User: The target is 3-hydroxyacyl-ACP dehydratase from unclassified Bacteroidota, possibly a single domain of it.

Target sequence: MLINDLYKYNIISKTDSEIRASIILNKDNLIYKGHFPNIPITPGVCQILIIKEILKKELKINLMIELLSEVKFLAMHNPLEKAQIESIINYKYTDTGRISVTGLLYSDEIKYLKFKGEFK

Starting minibinder: MNNLPLIKPKKKFPEEISRKASKAMFEILNYPGITTKTLLEMMEEFEKKFPEFAKVMFYPEDQ

All structures and outcomes here are computer predictions, not measurements.

What happens when the binder's first strand changes Lys8 to Ser?

Expert: Predicted binding is essentially unchanged, so the starting design remains the current lead. Lys8 makes backbone hydrogen bonds with the target's Leu68 and Val71 and rests against Ser69. Serine only grazes Val71, and the contacts don't explain why that loss costs so little.

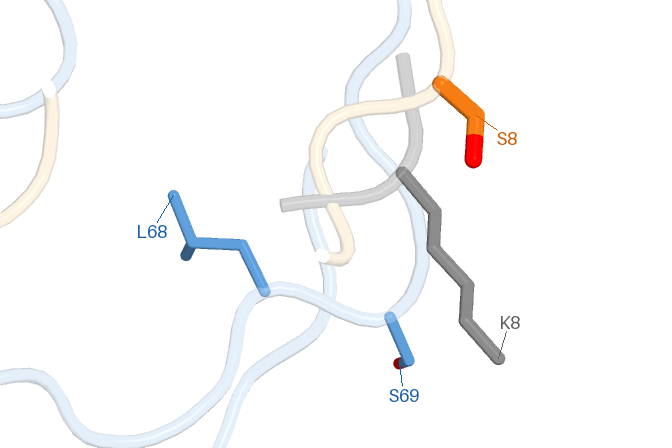
Lys8 to Ser near the target's Leu68 and Ser69, with the old side chain gray, the new one orange and target residues blue. These views use one predicted model apiece and draw its polar contacts as dashes; the description keeps to bonds found in a majority of the models.

User: What about Glu61 to Asp, in the binder's tail?

Expert: It scores level with the current lead and is not kept. Glutamate skims the target's Phe73, Leu74 and Ala75, while aspartate skims Phe73, Leu74 and Met76. Shortening such a loosely engaged acid seems to matter little.

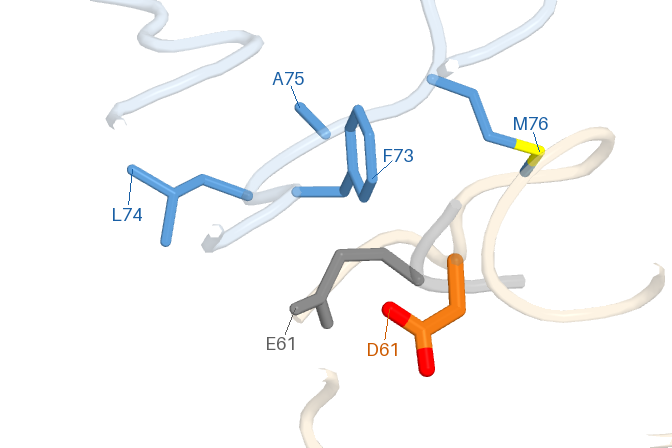
Glu61 to Asp beside the target's Phe73, Leu74, Ala75 and Met76.

User: How do Lys10 to Phe and Pro60 to Asn fare together?

Expert: This variant comes out ahead in the prediction and becomes the current lead. In the binder's loops, Phe10 loses lysine's backbone hydrogen bond with the target's Val71, though neighboring Pro9 now meets that residue. Pro60 lay against the target's Phe73; asparagine keeps that contact, adds Met76 and hydrogen bonds to the backbone of Thr42 and Gly44. Its amide is a plausible source of the gain, but this pair cannot separate the substitutions.

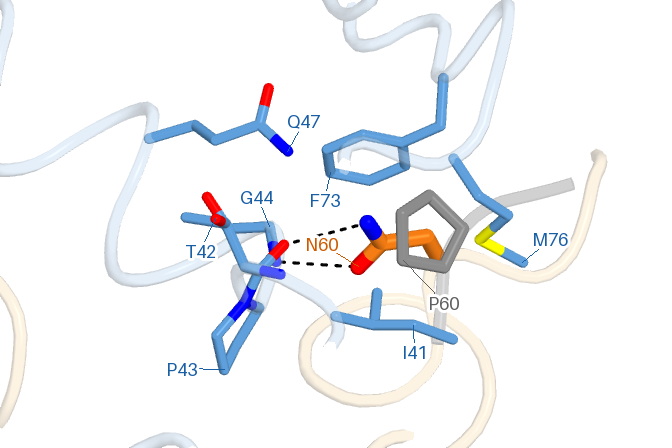
Pro60 to Asn among target residues including Thr42, Gly44, Phe73 and Met76.

User: And Leu4 to Phe, near the binder's N-terminus?

Expert: The ranking hardly moves, and Leu4 stays. Leucine only brushes the target's Glu66, and phenylalanine finds no lasting partner, so the larger hydrophobic surface apparently goes unused.

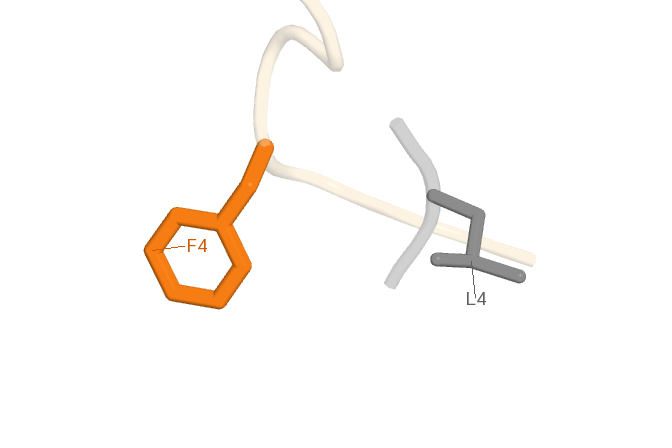
Leu4 to Phe, with the old binder laid onto the new pose and no target residue near enough to draw.

User: What does Leu40 to Ile do in the binder's second helix?

Expert: It ties with the current lead and is set aside. Both side chains sit against the target's Leu30 and Ile31, as suits hydrophobic residues of equal size. Nearby, the binder's Thr36 loses some contacts without evident cost.

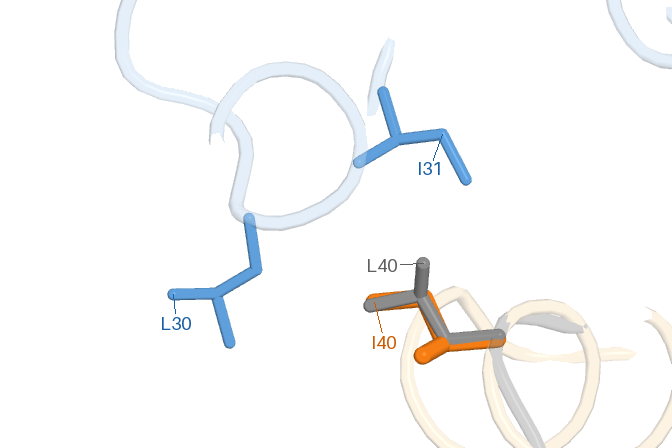
Leu40 to Ile against the target's Leu30 and Ile31.

User: How about Asn60 to Thr with Gln63 to Ile, both in the tail?

Expert: Predicted binding is about the same, so neither is adopted. Thr60 still touches the target's Phe73 but gives up Met76 and the hydrogen bonds to Thr42 and Gly44. Ile63 loses glutamine's faint contact with the target's Val71. The binder's Met25 and Leu29 now lie against the target's Val45, which may compensate.

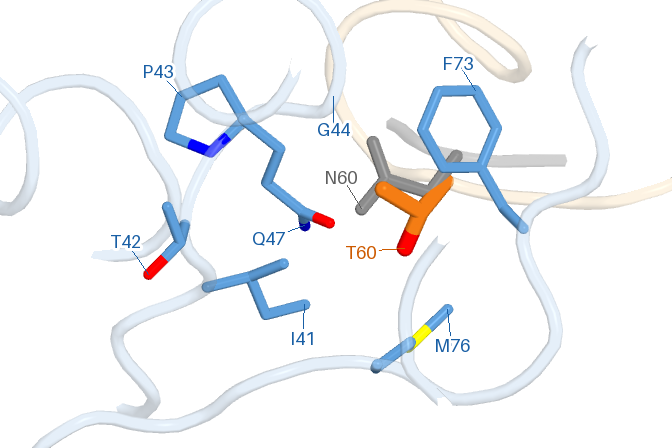
Asn60 to Thr near target residues including Thr42, Gly44, Phe73 and Met76.

User: What comes of Leu29 to Ala in the binder's first helix?

Expert: It ranks worse than the current lead, and Leu29 is retained. Leucine fills a hydrophobic patch formed by the target's Ile48, Leu49 and Ile65. Alanine preserves only the backbone hydrogen bond to the target's Lys52, its methyl group probably too short to cover the patch.

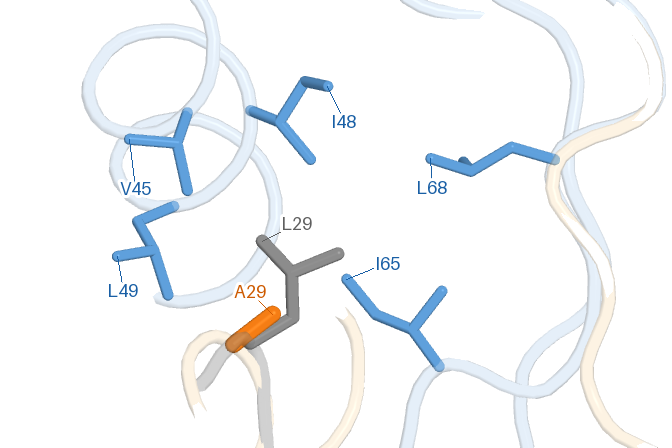
Leu29 to Ala facing the target's Val45, Ile48, Leu49, Ile65 and Leu68.

User: And Asn2 to Asp with Pro9 to Leu, both in binder loops?

Expert: The pair scores on a par with the current lead and is dropped. Neither residue at position 2 holds on to the target. Leu9 extends proline's contact with the target's Val71 to include Phe73, but that extra hydrophobic reach brings no net predicted gain.

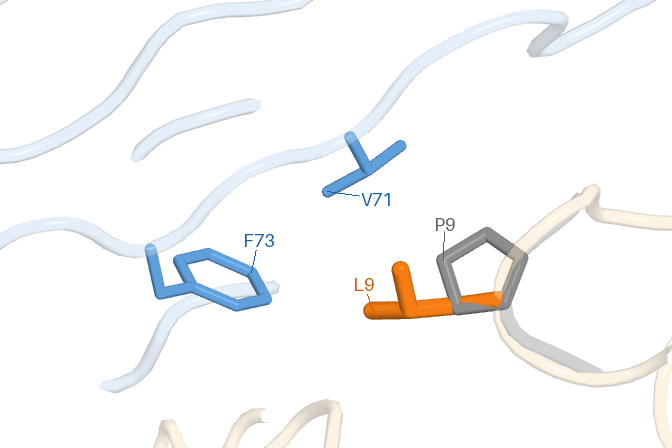
Pro9 to Leu beside the target's Val71 and Phe73.

User: What about Lys8 to Ile with Thr35 to Phe?

Expert: Predicted binding is sharply reduced, and both are discarded. Ile8 stays against the target's Ser69 but loses the backbone hydrogen bond with Leu68. In the loop before the binder's second helix, Phe35 loses threonine's light touch on the target's Leu2 and Asp5. The binder's flanking Ile34 and Thr36 also lose hydrogen bonds to the target's Met1 and Asp5. Two regions loosen, so either substitution could be responsible.

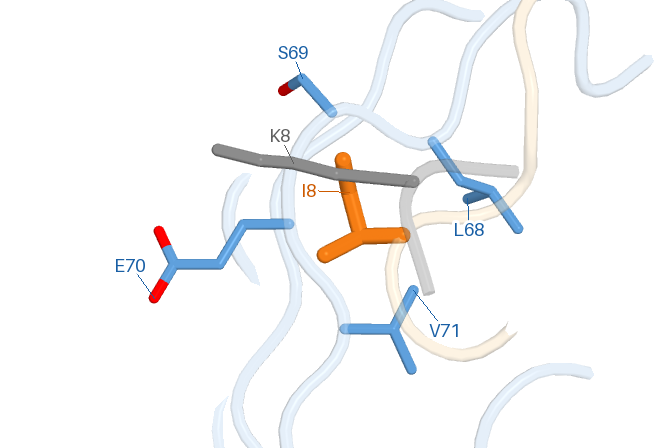
Lys8 to Ile along the target's Leu68, Ser69, Glu70 and Val71.

User: How does Phe26 to Ile fare with Thr35 to Phe?

Expert: This variant ranks about even with the current lead, which stands. In the binder's first helix, Phe26 covers the target's Ile65 through Leu68, whereas isoleucine just reaches Ile65; the contacts don't explain why that is tolerated. Phe35, much like threonine, skirts the target's N-terminus. Its tolerance here suggests that the previous drop came from Ile8 or from that particular combination.

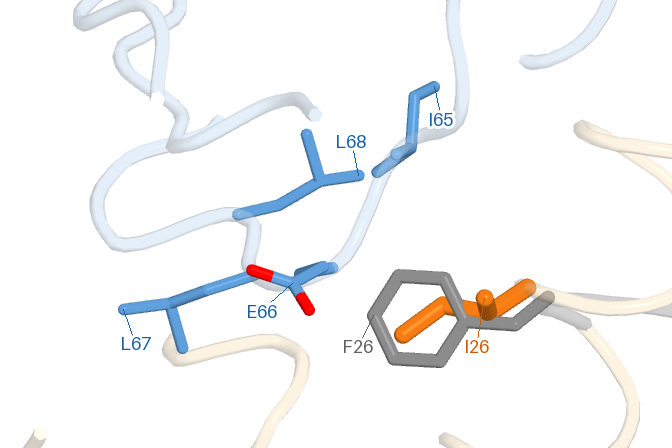
Phe26 to Ile beside the target's Ile65, Glu66, Leu67 and Leu68.

User: What happens with Ile28 to Met and Asn60 to Asp?

Expert: They come out far behind in the prediction and are not kept. In the binder's first helix, Met28 turns a marginal contact with the target's Val45 into a firmer one. Asp60 retains only a faint contact with the target's Phe73, and the binder's Lys8 loses Leu68 and Ser69 on the target. Aspartate lacks asparagine's side-chain donor and may be unwelcome beside backbone carbonyls, though Met28 cannot be ruled out.

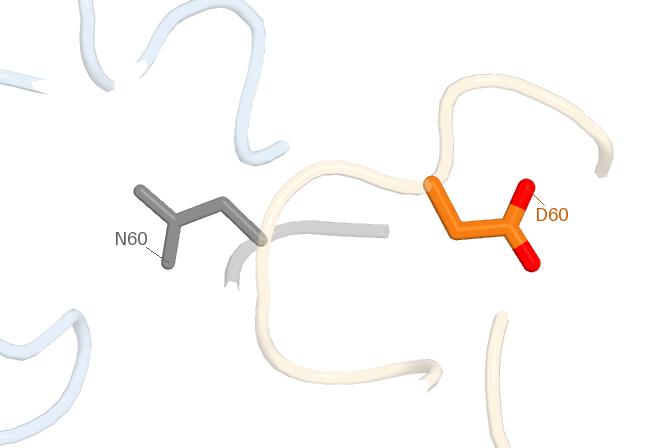
Asn60 to Asp, with the old binder laid onto the new pose and no target residue near enough to draw.

User: And Asn60 to Pro on its own?

Expert: It scores below the current lead, so Asn60 stays. Proline touches the target's Phe73 but loses Met76 and cannot donate hydrogen bonds to Thr42 or Gly44. The binder's Lys8 also loses its backbone bond with the target's Leu68. Since this restores the starting residue while leaving Phe10, it shows that asparagine contributes to the earlier predicted gain.

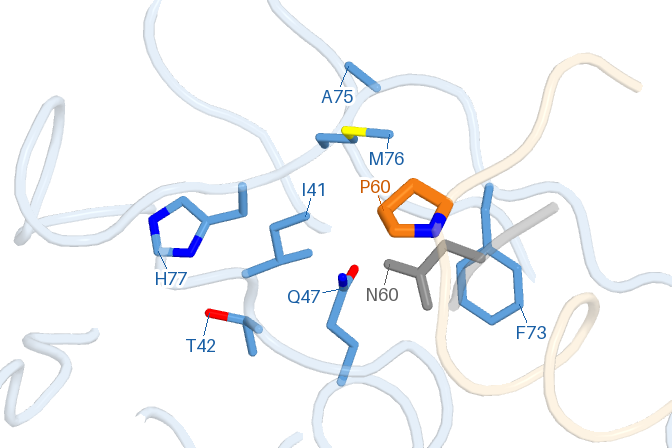
Asn60 to Pro near target residues including Thr42, Phe73 and Met76.

User: How about Leu29 to Val with Tyr59 to Phe?

Expert: Predicted binding is reduced, and the current lead holds. Val29 keeps the target's Ile65 and the backbone bond to Lys52 but no longer reaches Ile48 or Leu49. In the binder's third helix, Phe59 lies against the target's His35 and Phe36 just as tyrosine does. That makes valine the likelier cause, in line with the alanine result.

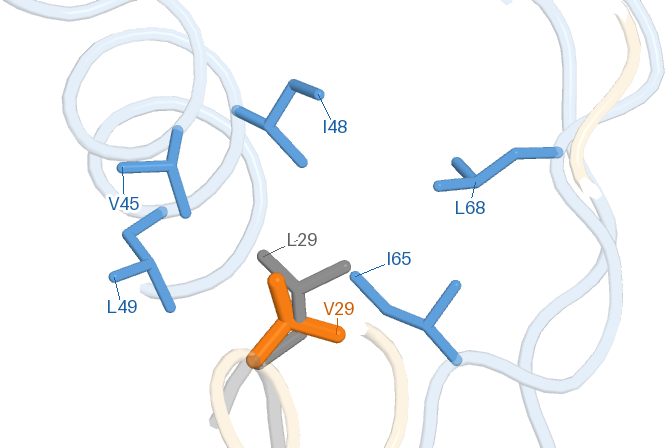
Leu29 to Val facing the target's Val45, Ile48, Leu49, Ile65 and Leu68.

User: What does Met25 to Arg do in the binder's first helix?

Expert: It ranks far worse and is rejected. Methionine lightly touches the target's Val45, while arginine grazes Leu68. The binder's Ile7 and Lys8 lose their hold on the target's Leu68, and its Pro9 leaves Val71. A bulky charged group in these hydrophobic surroundings may dislodge the binder's strand, so even a lightly engaged position can matter.

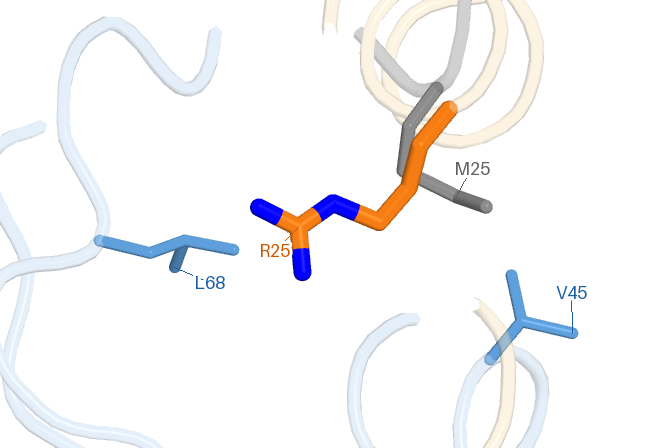
Met25 to Arg near the target's Val45 and Leu68.

User: And Leu40 to Glu with Asn60 to Gly?

Expert: Predicted binding is roughly unchanged, and neither is carried forward. Glu40 loses the target's Leu30 but still meets Ile31, perhaps through its methylene groups. Gly60 gives up asparagine's hydrogen bonds and only skims the target's Phe73. Meanwhile the binder's Phe58 and Tyr59 gain hydrogen bonds to the target's Gly44 and His35, respectively. Glycine's flexibility may let its neighbors make up the loss.

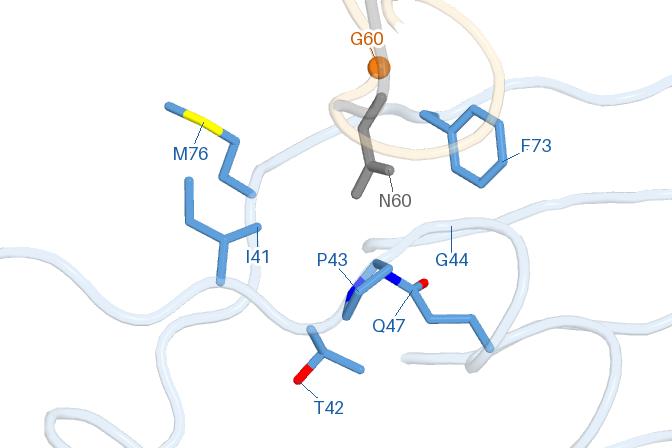
Asn60 to Gly near target residues including Thr42, Gly44, Phe73 and Met76.

User: What about Phe10 to Arg, in the loop after the binder's strand?

Expert: Predicted binding is improved, and this variant becomes the current lead. Phenylalanine has no stable partner, whereas arginine lies against the target's Lys72. Both of those are positive, so a salt bridge cannot be the reason; arginine's long chain may simply fit this spot better. The binder's Lys8 and Gly33 also gain backbone hydrogen bonds with the target's Val71 and Met1, though its Pro9 and Thr36 shed some contacts.

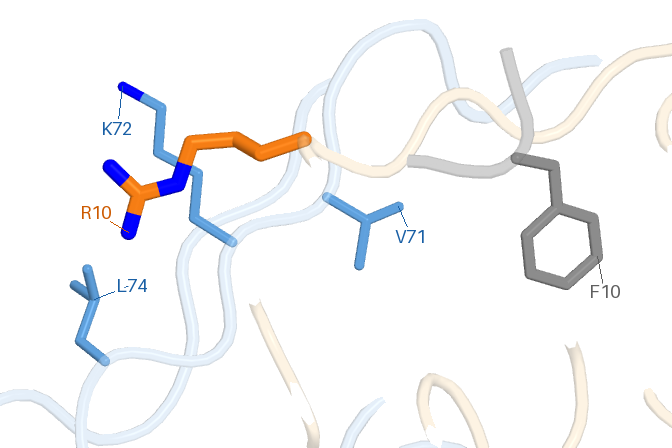
Phe10 to Arg near the target's Val71, Lys72 and Leu74, with the old binder laid onto the new pose.

User: How does Leu40 to Ala fare?

Expert: It scores far below the current lead, so Leu40 remains. Alanine scarcely reaches the target's Leu30 and Ile31, which leucine covers, and the contacts just gained by the binder's Lys8, Arg10 and Gly33 disappear. Given that isoleucine and glutamate were tolerated in earlier variants, this position probably needs enough side chain to reach Ile31.

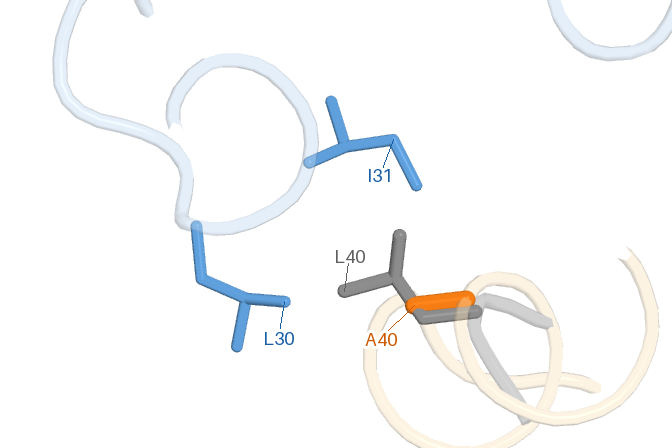
Leu40 to Ala opposite the target's Leu30 and Ile31.

User: And Ile7 to Met with Glu61 to Gln?

Expert: The pair comes out behind in the prediction and is not adopted. Ile7 rests on the target's Leu68, but methionine only brushes Val71, and the binder's Leu6 loses its backbone bond with Leu68. Gln61 loses just a faint contact with the target's Phe73. Branched isoleucine may hold the strand in place better, although neither substitution is isolated.

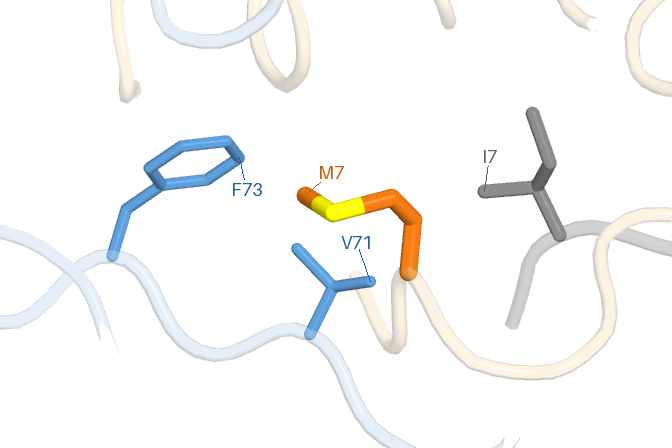
Ile7 to Met near the target's Val71 and Phe73, with the old binder laid onto the new pose.

User: What happens with Leu29 to Val alone?

Expert: Predicted binding is greatly reduced, and Leu29 stays. Valine again keeps the target's Ile65 and Lys52 while losing Ile48 and Leu49. In this lead it causes a drop without Phe59, probably because it is too short for the patch; it also suits helices less well than leucine.

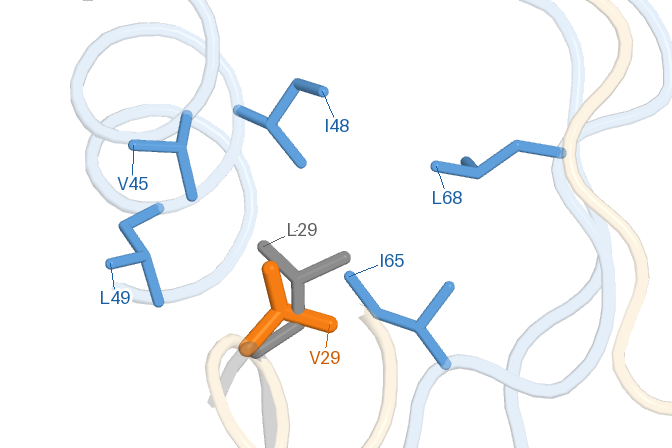
Leu29 to Val alone, beside the target's Val45, Ile48, Leu49, Ile65 and Leu68.

User: Which design is best overall, and what does this target want from a binder?

Expert: The best carries Lys10 to Arg and Pro60 to Asn. It ranks far better than the start, with a confidently predicted interface.

Final sequence: MNNLPLIKPRKKFPEEISRKASKAMFEILNYPGITTKTLLEMMEEFEKKFPEFAKVMFYNEDQ

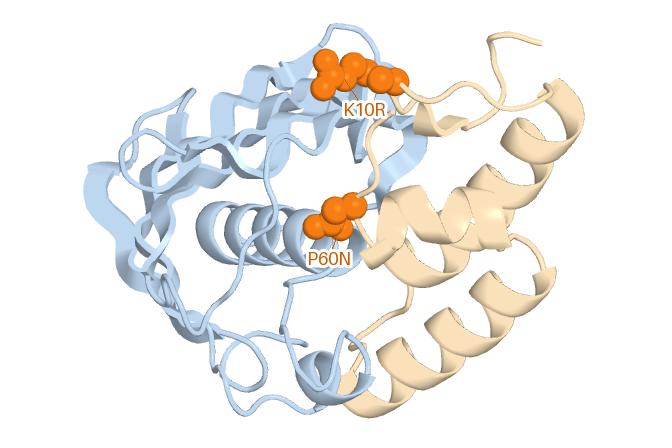
The final complex, with the target pale blue, the binder pale orange and side chains that differ from the start as orange spheres.

The predictions favor leucine at binder position 29, spanning the target's Ile48, Leu49 and Ile65, and a sizable side chain such as leucine or isoleucine at 40, against Leu30 and Ile31. They favor a binder strand at positions 6 to 8 whose backbone pairs with the target's Leu68 and Val71, with isoleucine at 7 and arginine rather than phenylalanine at 10. At 60, asparagine's neutral amide suits the target's Thr42 and Gly44 backbone, though variants with threonine or glycine hold level.

The modelled interface also rests on the binder's Asn30, Thr36, Leu39, Met43, Met57 and Phe58, whose preferences are untested, and on an aromatic ring at 59 against the target's His35 and Phe36. The predictions disfavor small residues at binder positions 29 and 40, arginine at 25 and proline at 60. Aspartate at 60, isoleucine at 8 and methionine at 7 are also suspect, but each appears only alongside another substitution.